Designing a minibinder against a Fido domain-containing protein

The target is a Fido domain-containing protein from Jiangellaceae.

Target sequence: MTVYLSLVDVLAVAEEILDRPAEVRDLGLLDSAVHRPQASMFDADAYPDVPTKAAAVLESLARNHPLIDGNERLAWAATPVVLLENGLSLLDVDQIVAYDFMIEVAEGKLELAEMAAWLAENVTPLD

Starting binder sequence: DEKRRRLFAAFGYFFEKQLKGKLTSETLRRFQELAKRLMKAETEEELEEIEEEIEELIEEVEE

The predicted pose of the binder on its target:
Amino acid sequence: MTVYLSLVDVLAVAEEILDRPAEVRDLGLLDSAVHRPQASMFDADAYPDVPTKAAAVLESLARNHPLIDGNERLAWAATPVVLLENGLSLLDVDQIVAYDFMIEVAEGKLELAEMAAWLAENVTPLD
Amino acid sequence: DEKRRRLFAAFGYFFEKQLKGKLTSETLRRFQELAKRLMKAETEEELEEIEEEIEELIEEVEE
């Protein structure tokens, strides 16, 4: 069964990385980002696997800017957390590789499918 | 269950530090072990133990 982040969960992640309550610019965009993985299209799951669901969260947080500050920090922190809750770990990924990936995300150079492919290639089972 | 989710949210701290190159191999190993234990935890007492270890690990990283 897939585990999804709630609005409360993502705010908790933000508080942990910012060491203060997050300053939210648009709560609707934040809520939309956490619910996007559950979207359906043509009566089917729009994001059918965990890496693609995680990519939907990553893209929304990094590009729609729901917070006043810290959107990219939150995007990277929350994305591996949702993967981890689903038994997939990004802990073994090389720091430089992960950093370069996030630069490409922030620059708008990657489509959702490319983000999902990167995540799928870099996760390992938490076992 | 609510405490489990809160503890998973705390792992966001470690992922951010990982991206900044601020974690040692030993810290990453301990983080991974804590994540496995959190997935398997069934009692409030287990969650409290994990919480304490997460807090200790955060303090070590900040030093």

All the structures and binding changes that follow are a computational model's predictions, and none is an experimental observation.

1. We begin with Q32I, which scores below the starting design, our reference. In the binder's second helix, Q32 rests against the target's L91, and isoleucine does the same. A hydrophobic side chain looks like a natural partner for leucine, but it gains no new contact here, and the contacts leave the drop unexplained.

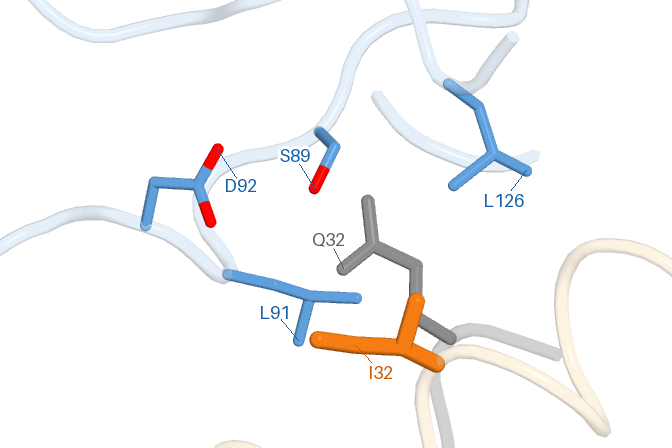
The Q32I edit beside target S89, L91, D92 and L126, with the old side chain in gray, the new one in orange and target residues in blue. In every panel, a dashed line is a polar contact in that particular model; the text goes by what most predictions agree on, which may be fewer bonds.

2. Next is L19A, and the predicted effect is strongly negative. From the binder's first helix, L19 reaches a hydrophobic cluster of target W76, A98, Y99 and M102, while its backbone hydrogen-bonds to target Q95. Alanine keeps only the contact with W76. Nearby binder residues pick up hydrogen bonds to target V93 and Q95, but these apparently cannot make up for leaving the cluster unfilled.

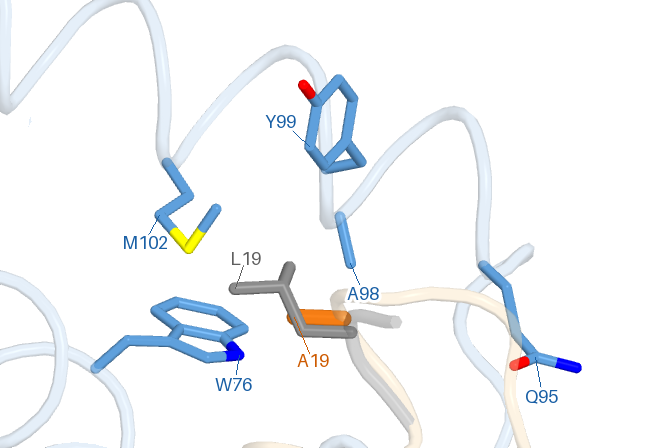
The L19A edit with target W76, Q95, A98, Y99 and M102.

3. With F15E we get a much poorer predicted binder. F15, also in the first helix, lies across target P80, V81, L84, L90 and L91 and makes a backbone hydrogen bond to W76. Glutamate retains only P80, and binder Q18 loses its hydrogen bonds to the backbone of target L90 and L91. The likely problem is a negative charge on a greasy surface, where it gives up water and finds no partner.

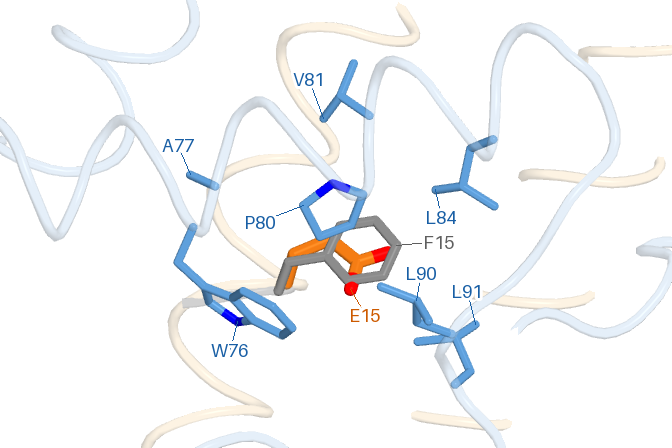
The F15E edit with target W76, A77, P80, V81, L84, L90 and L91.

4. The variant F8L+A9D+L19M falls far below the reference. Leucine at binder position 8 keeps the phenylalanine's contacts with target L84 and E85. Aspartate at 9 still touches target A12 and V13, but brings a negative charge close to the target's own D9 and E85. Methionine at 19 holds target W76, Y99 and M102 while losing A98 and the bond to Q95. Charge repulsion is a plausible culprit, though we cannot separate the three edits.

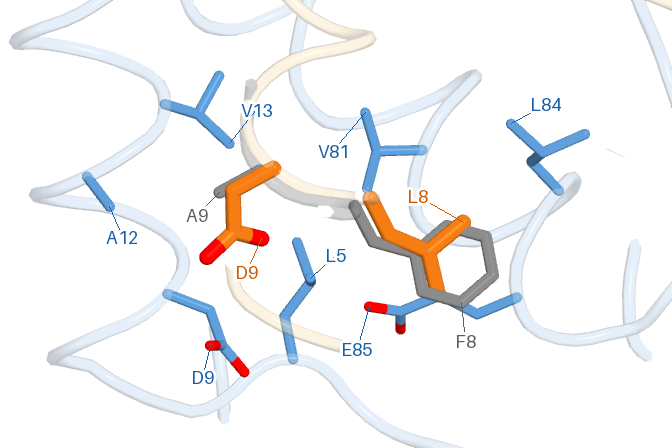
The A9D and F8L edits with target L5, D9, A12, V13, V81, L84 and E85.

5. For Q32M, the predicted effect is negative. Methionine sits against target L91, just as glutamine does. So neither a branched nor a flexible hydrophobic side chain helps at this position of the starting design, and again the contacts do not tell us why.

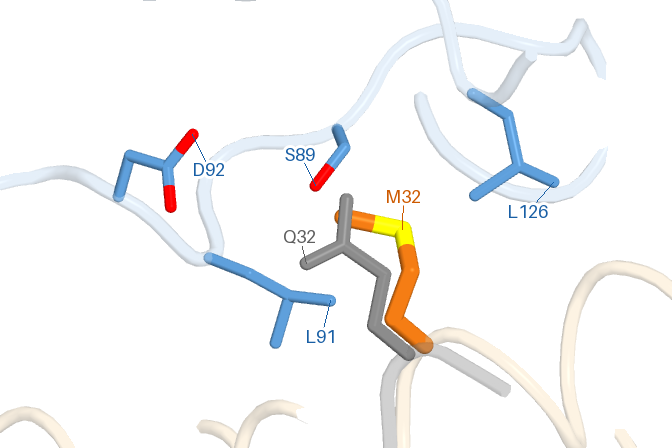
The Q32M edit with target S89, L91, D92 and L126.

6. Now take F11Y+Y13F+M39V, which scores well below the reference. Binder position 11 extends its reach from target L84 to P80, V81 and L91 as well. Position 13 settles more closely against target E16 and I17, and position 39, in the second helix, against target L84 and L126. Meanwhile, binder F15 loses target V81, L84 and its hydrogen bond to W76. Perhaps the tyrosine crowds its neighbour or buries an unsatisfied hydroxyl, but no edit is tested alone.

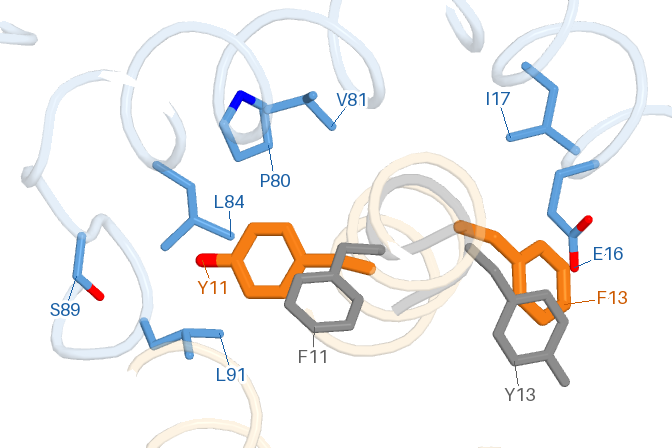
The F11Y and Y13F edits with target E16, I17, P80, V81, L84, S89 and L91.

7. G12R makes a far poorer predicted binder. G12, in the binder's first helix, only grazes target V13, I17, A77 and V81. With arginine there, the model cannot place the binder reliably, so we have no new contacts to read. The glycine probably lets the helix approach a surface that has no room for a long, charged side chain.

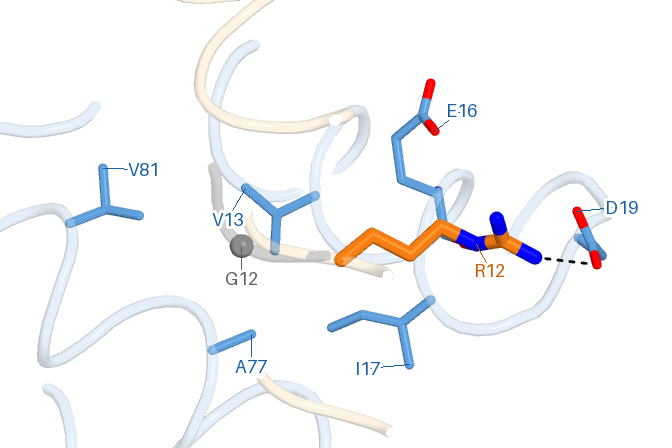
The G12R edit with target V13, E16, I17, D19, A77 and V81.

8. The combination F8R+F15N+E16D scores above the reference. At binder position 8, a ring against target L84 and E85 gives way to an arginine that forms salt bridges with D9 and E85 and touches L5 and V81. Binder R5, in turn, loses its salt bridge to target D9. Asparagine at 15 gives up much of the hydrophobic contact, but keeps target P80 and the bond to W76, and adds a hydrogen bond to the backbone of A77. Unlike the earlier glutamate, it is neutral and finds a polar partner. Aspartate at 16 preserves the contact with target I17 and the salt bridge to R73. We cannot credit any single edit, and all three go into the new reference.

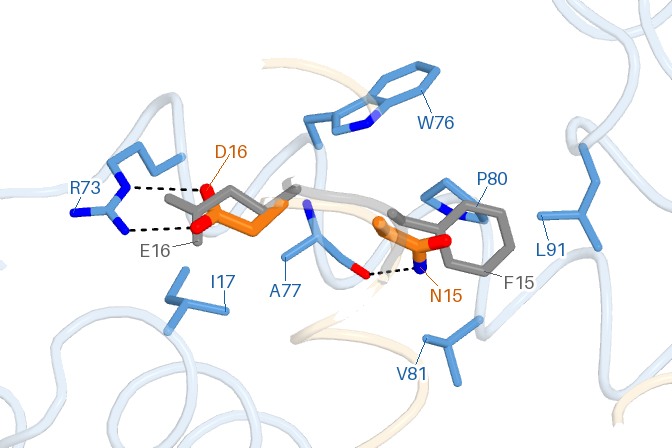
The F15N and E16D edits with target I17, R73, W76, A77, P80, V81 and L91.

9. On that background, R5T has a positive predicted effect. Near the start of the first helix, R5 now lies along target V8, D9 and A12 without a salt bridge. Threonine keeps V8 and hydrogen-bonds to D9. With binder R8 already pairing with that aspartate, a short, neutral donor may suit the spot better than another long cation. T5 is carried forward into the reference.

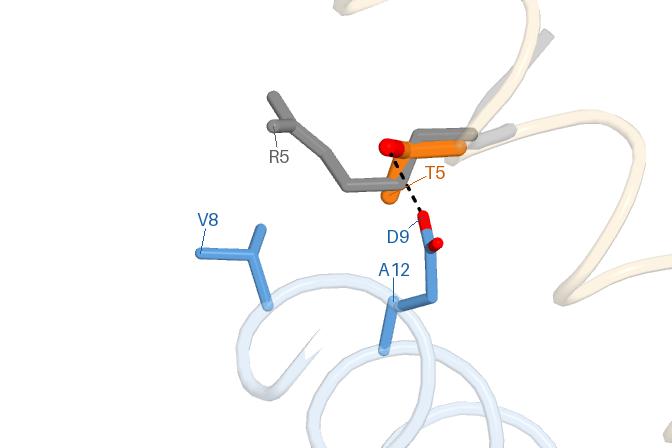
The R5T edit with target V8, D9 and A12.

10. L28I scores about level with the reference. In the binder's second helix, leucine only brushes target L91, and isoleucine makes firmer contact. That small adjustment at the rim seems to count for little, and we keep L28.

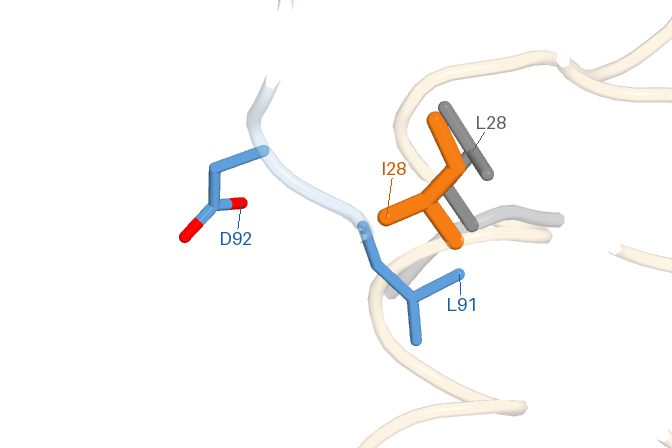
The L28I edit with target L91 and D92.

11. With I58M, predicted binding is essentially unchanged. This position, in the binder's third helix, goes from skimming target E16 to resting against it. Methionine offers nothing to complement the glutamate's charge, which may be why the closer contact earns nothing. I58 stays.

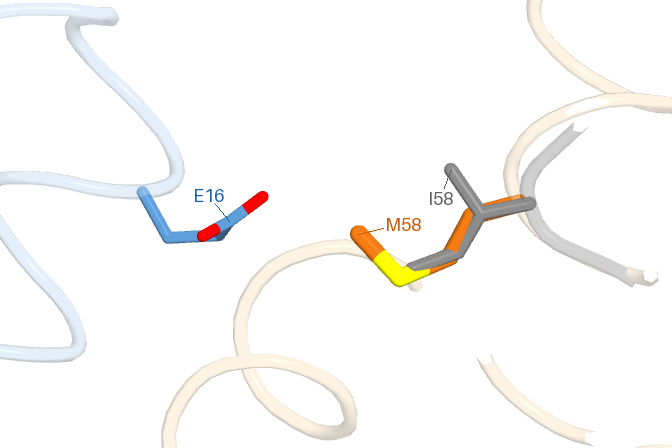
The I58M edit with target E16.

12. The predicted effect of D16F+L19H+I58L is sharply negative. Phenylalanine at binder position 16 touches target I17 and R73 but cannot form the salt bridge. Histidine at 19 hydrogen-bonds to target W76 and the backbone of L90, while losing Q95, A98, Y99 and M102. Position 58 remains only marginally in touch with target E16. Binder N15 also loses its hydrogen bonds to target W76 and A77. The damage could have several sources, although the vacated hydrophobic cluster echoes L19A.

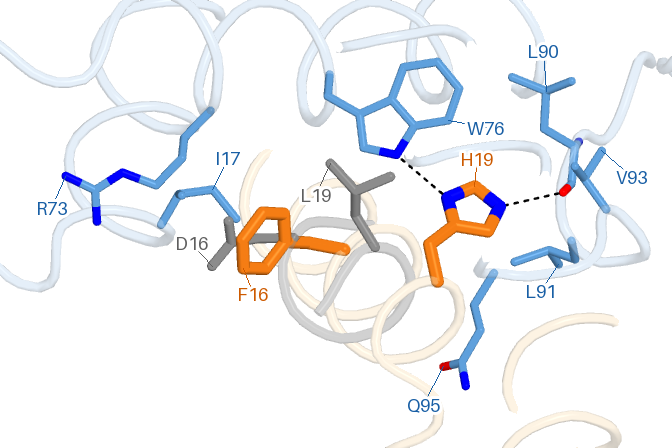
The L19H and D16F edits with target I17, R73, W76, L90, L91, V93 and Q95.

13. L38Y gives a better predicted binder. From the second helix, leucine hardly reaches target E85, whereas tyrosine lies against it and makes a hydrogen bond. Binder K36 and M39 also gain contacts, with target D127 and L84 respectively. Binder R4 loses a salt bridge to E85, and binder Q18 a bond to the target's L90 backbone. The tyrosine's reach and hydroxyl plausibly outweigh those losses, and Y38 joins the reference.

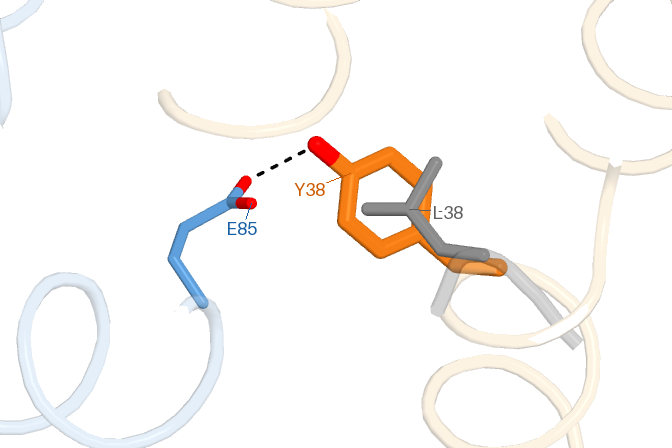
The L38Y edit with target E85.

14. For K20A, the predicted effect is neutral. Binder K20 touches target R73, putting like charges together, while alanine leaves R73 and just skims target Q95. You might expect relief from repulsion to help, but it may be offset by the lost contact. The reference keeps its lysine.

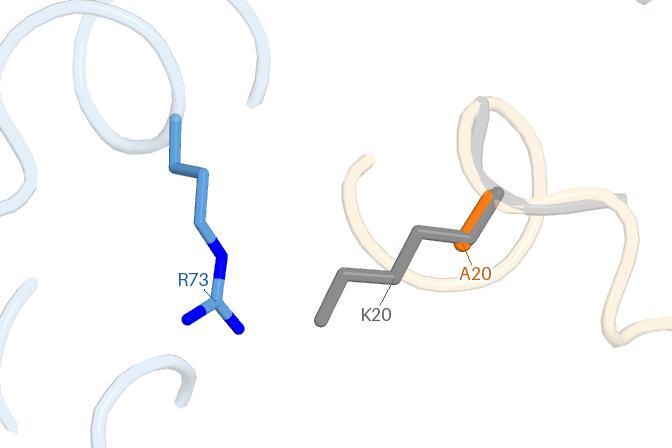
The K20A edit with target R73.

15. E26D scores much the same as the reference. Neither side chain at this second-helix position makes a lasting contact with the target, and the charge is conserved. Binder Q18 gains a hydrogen bond to the backbone of target L91 to no evident benefit, and E26 remains.

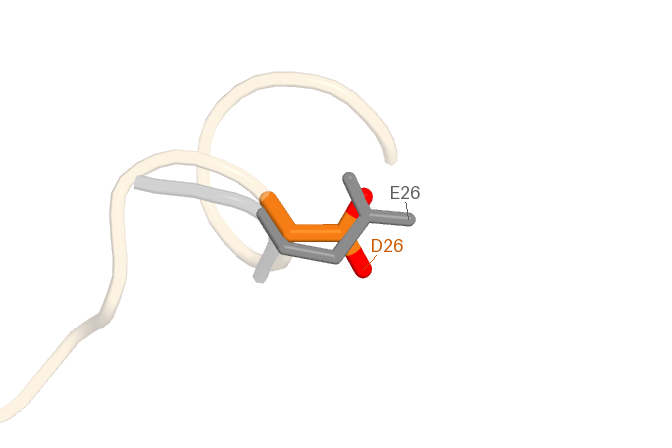
The E26D edit, with no target residue near enough to be drawn.

16. We return to Q32I, and this time the variant is neither a better nor a poorer predicted binder. Glutamine here touches target L91 and hydrogen-bonds to D92. Isoleucine touches both without that bond, and binder K36 loses target D127. The same edit scored below the starting design, so its effect seems to depend on the background. We keep Q32.

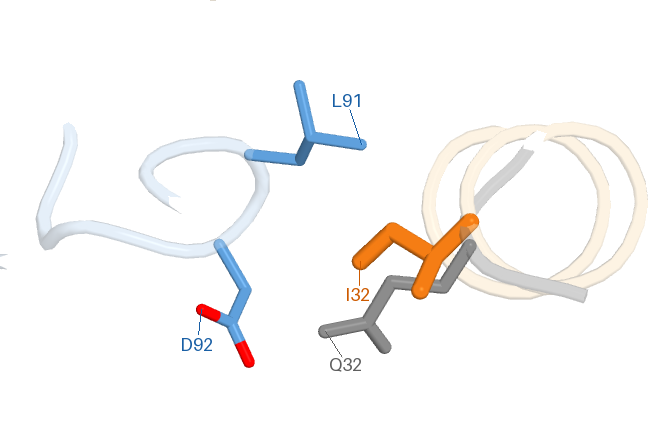
The Q32I edit with target L91 and D92.

17. D16P+F31M+M39F scores far below the reference. Before the edits, binder D16 touches target I17 and pairs with R73, binder F31 leans on target L91, and binder M39 meets target L84, E85 and L126. Afterwards, the model finds no dependable binding arrangement. Proline removes the charge and may disrupt the first helix, but either of the other edits could contribute.

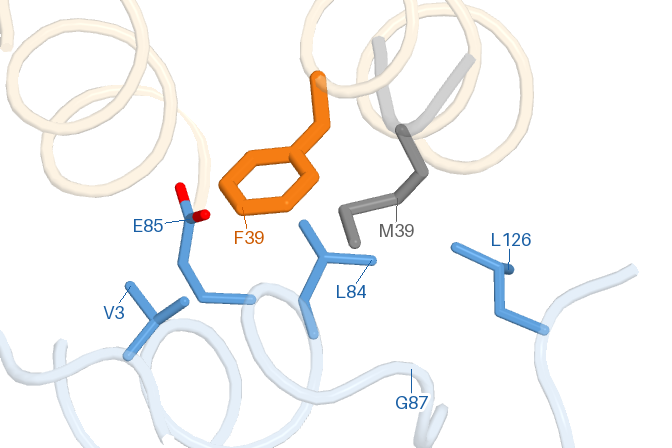
The M39F edit with target V3, L84, E85, G87 and L126, shown by laying the variant onto the reference's pose.

The best design overall is therefore the one from variant 13, carrying R5T+F8R+F15N+E16D+L38Y. It is a much better predicted binder than the start, and its interface is modelled with confidence.

Final binder sequence: DEKRTRLRAAFGYFNDKQLKGKLTSETLRRFQELAKRYMKAETEEELEEIEEEIEELIEEVEE

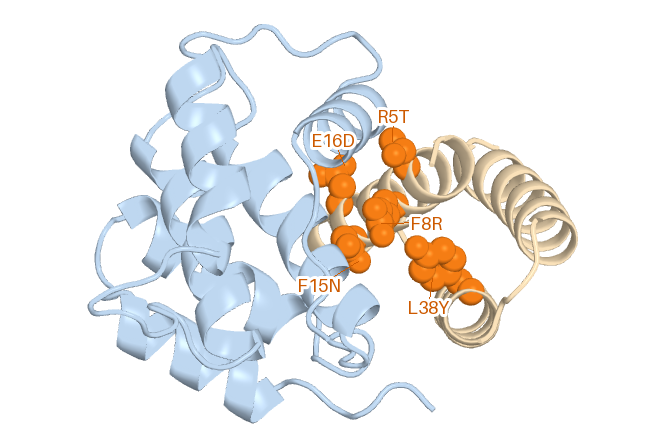
The whole final complex, with the target in pale blue, the binder in pale orange and side chains that differ from the start as orange spheres.

So what does this target want? The predictions favor a leucine at binder position 19, filling the cluster of target W76, A98, Y99 and M102. They favor complementary partners for the target's acidic D9 and E85: threonine at 5, arginine at 8 and tyrosine at 38. In the best design, a neutral asparagine at 15 bonds to target W76 and A77, and an aspartate at 16 pairs with target R73, though both were only introduced together with R8. Binder F11, F31, A35 and M39 supply hydrophobic cover for target L84, L91 and L126.

The predictions argue against shrinking position 19, putting glutamate at 15 or replacing the glycine at 12 with arginine. Less directly, they warn against an acid at 9 and against losing the acid at 16. Hydrophobic replacements at 32 bring no gain, and the edits tried singly at 20, 26, 28 and 58 make little predicted difference.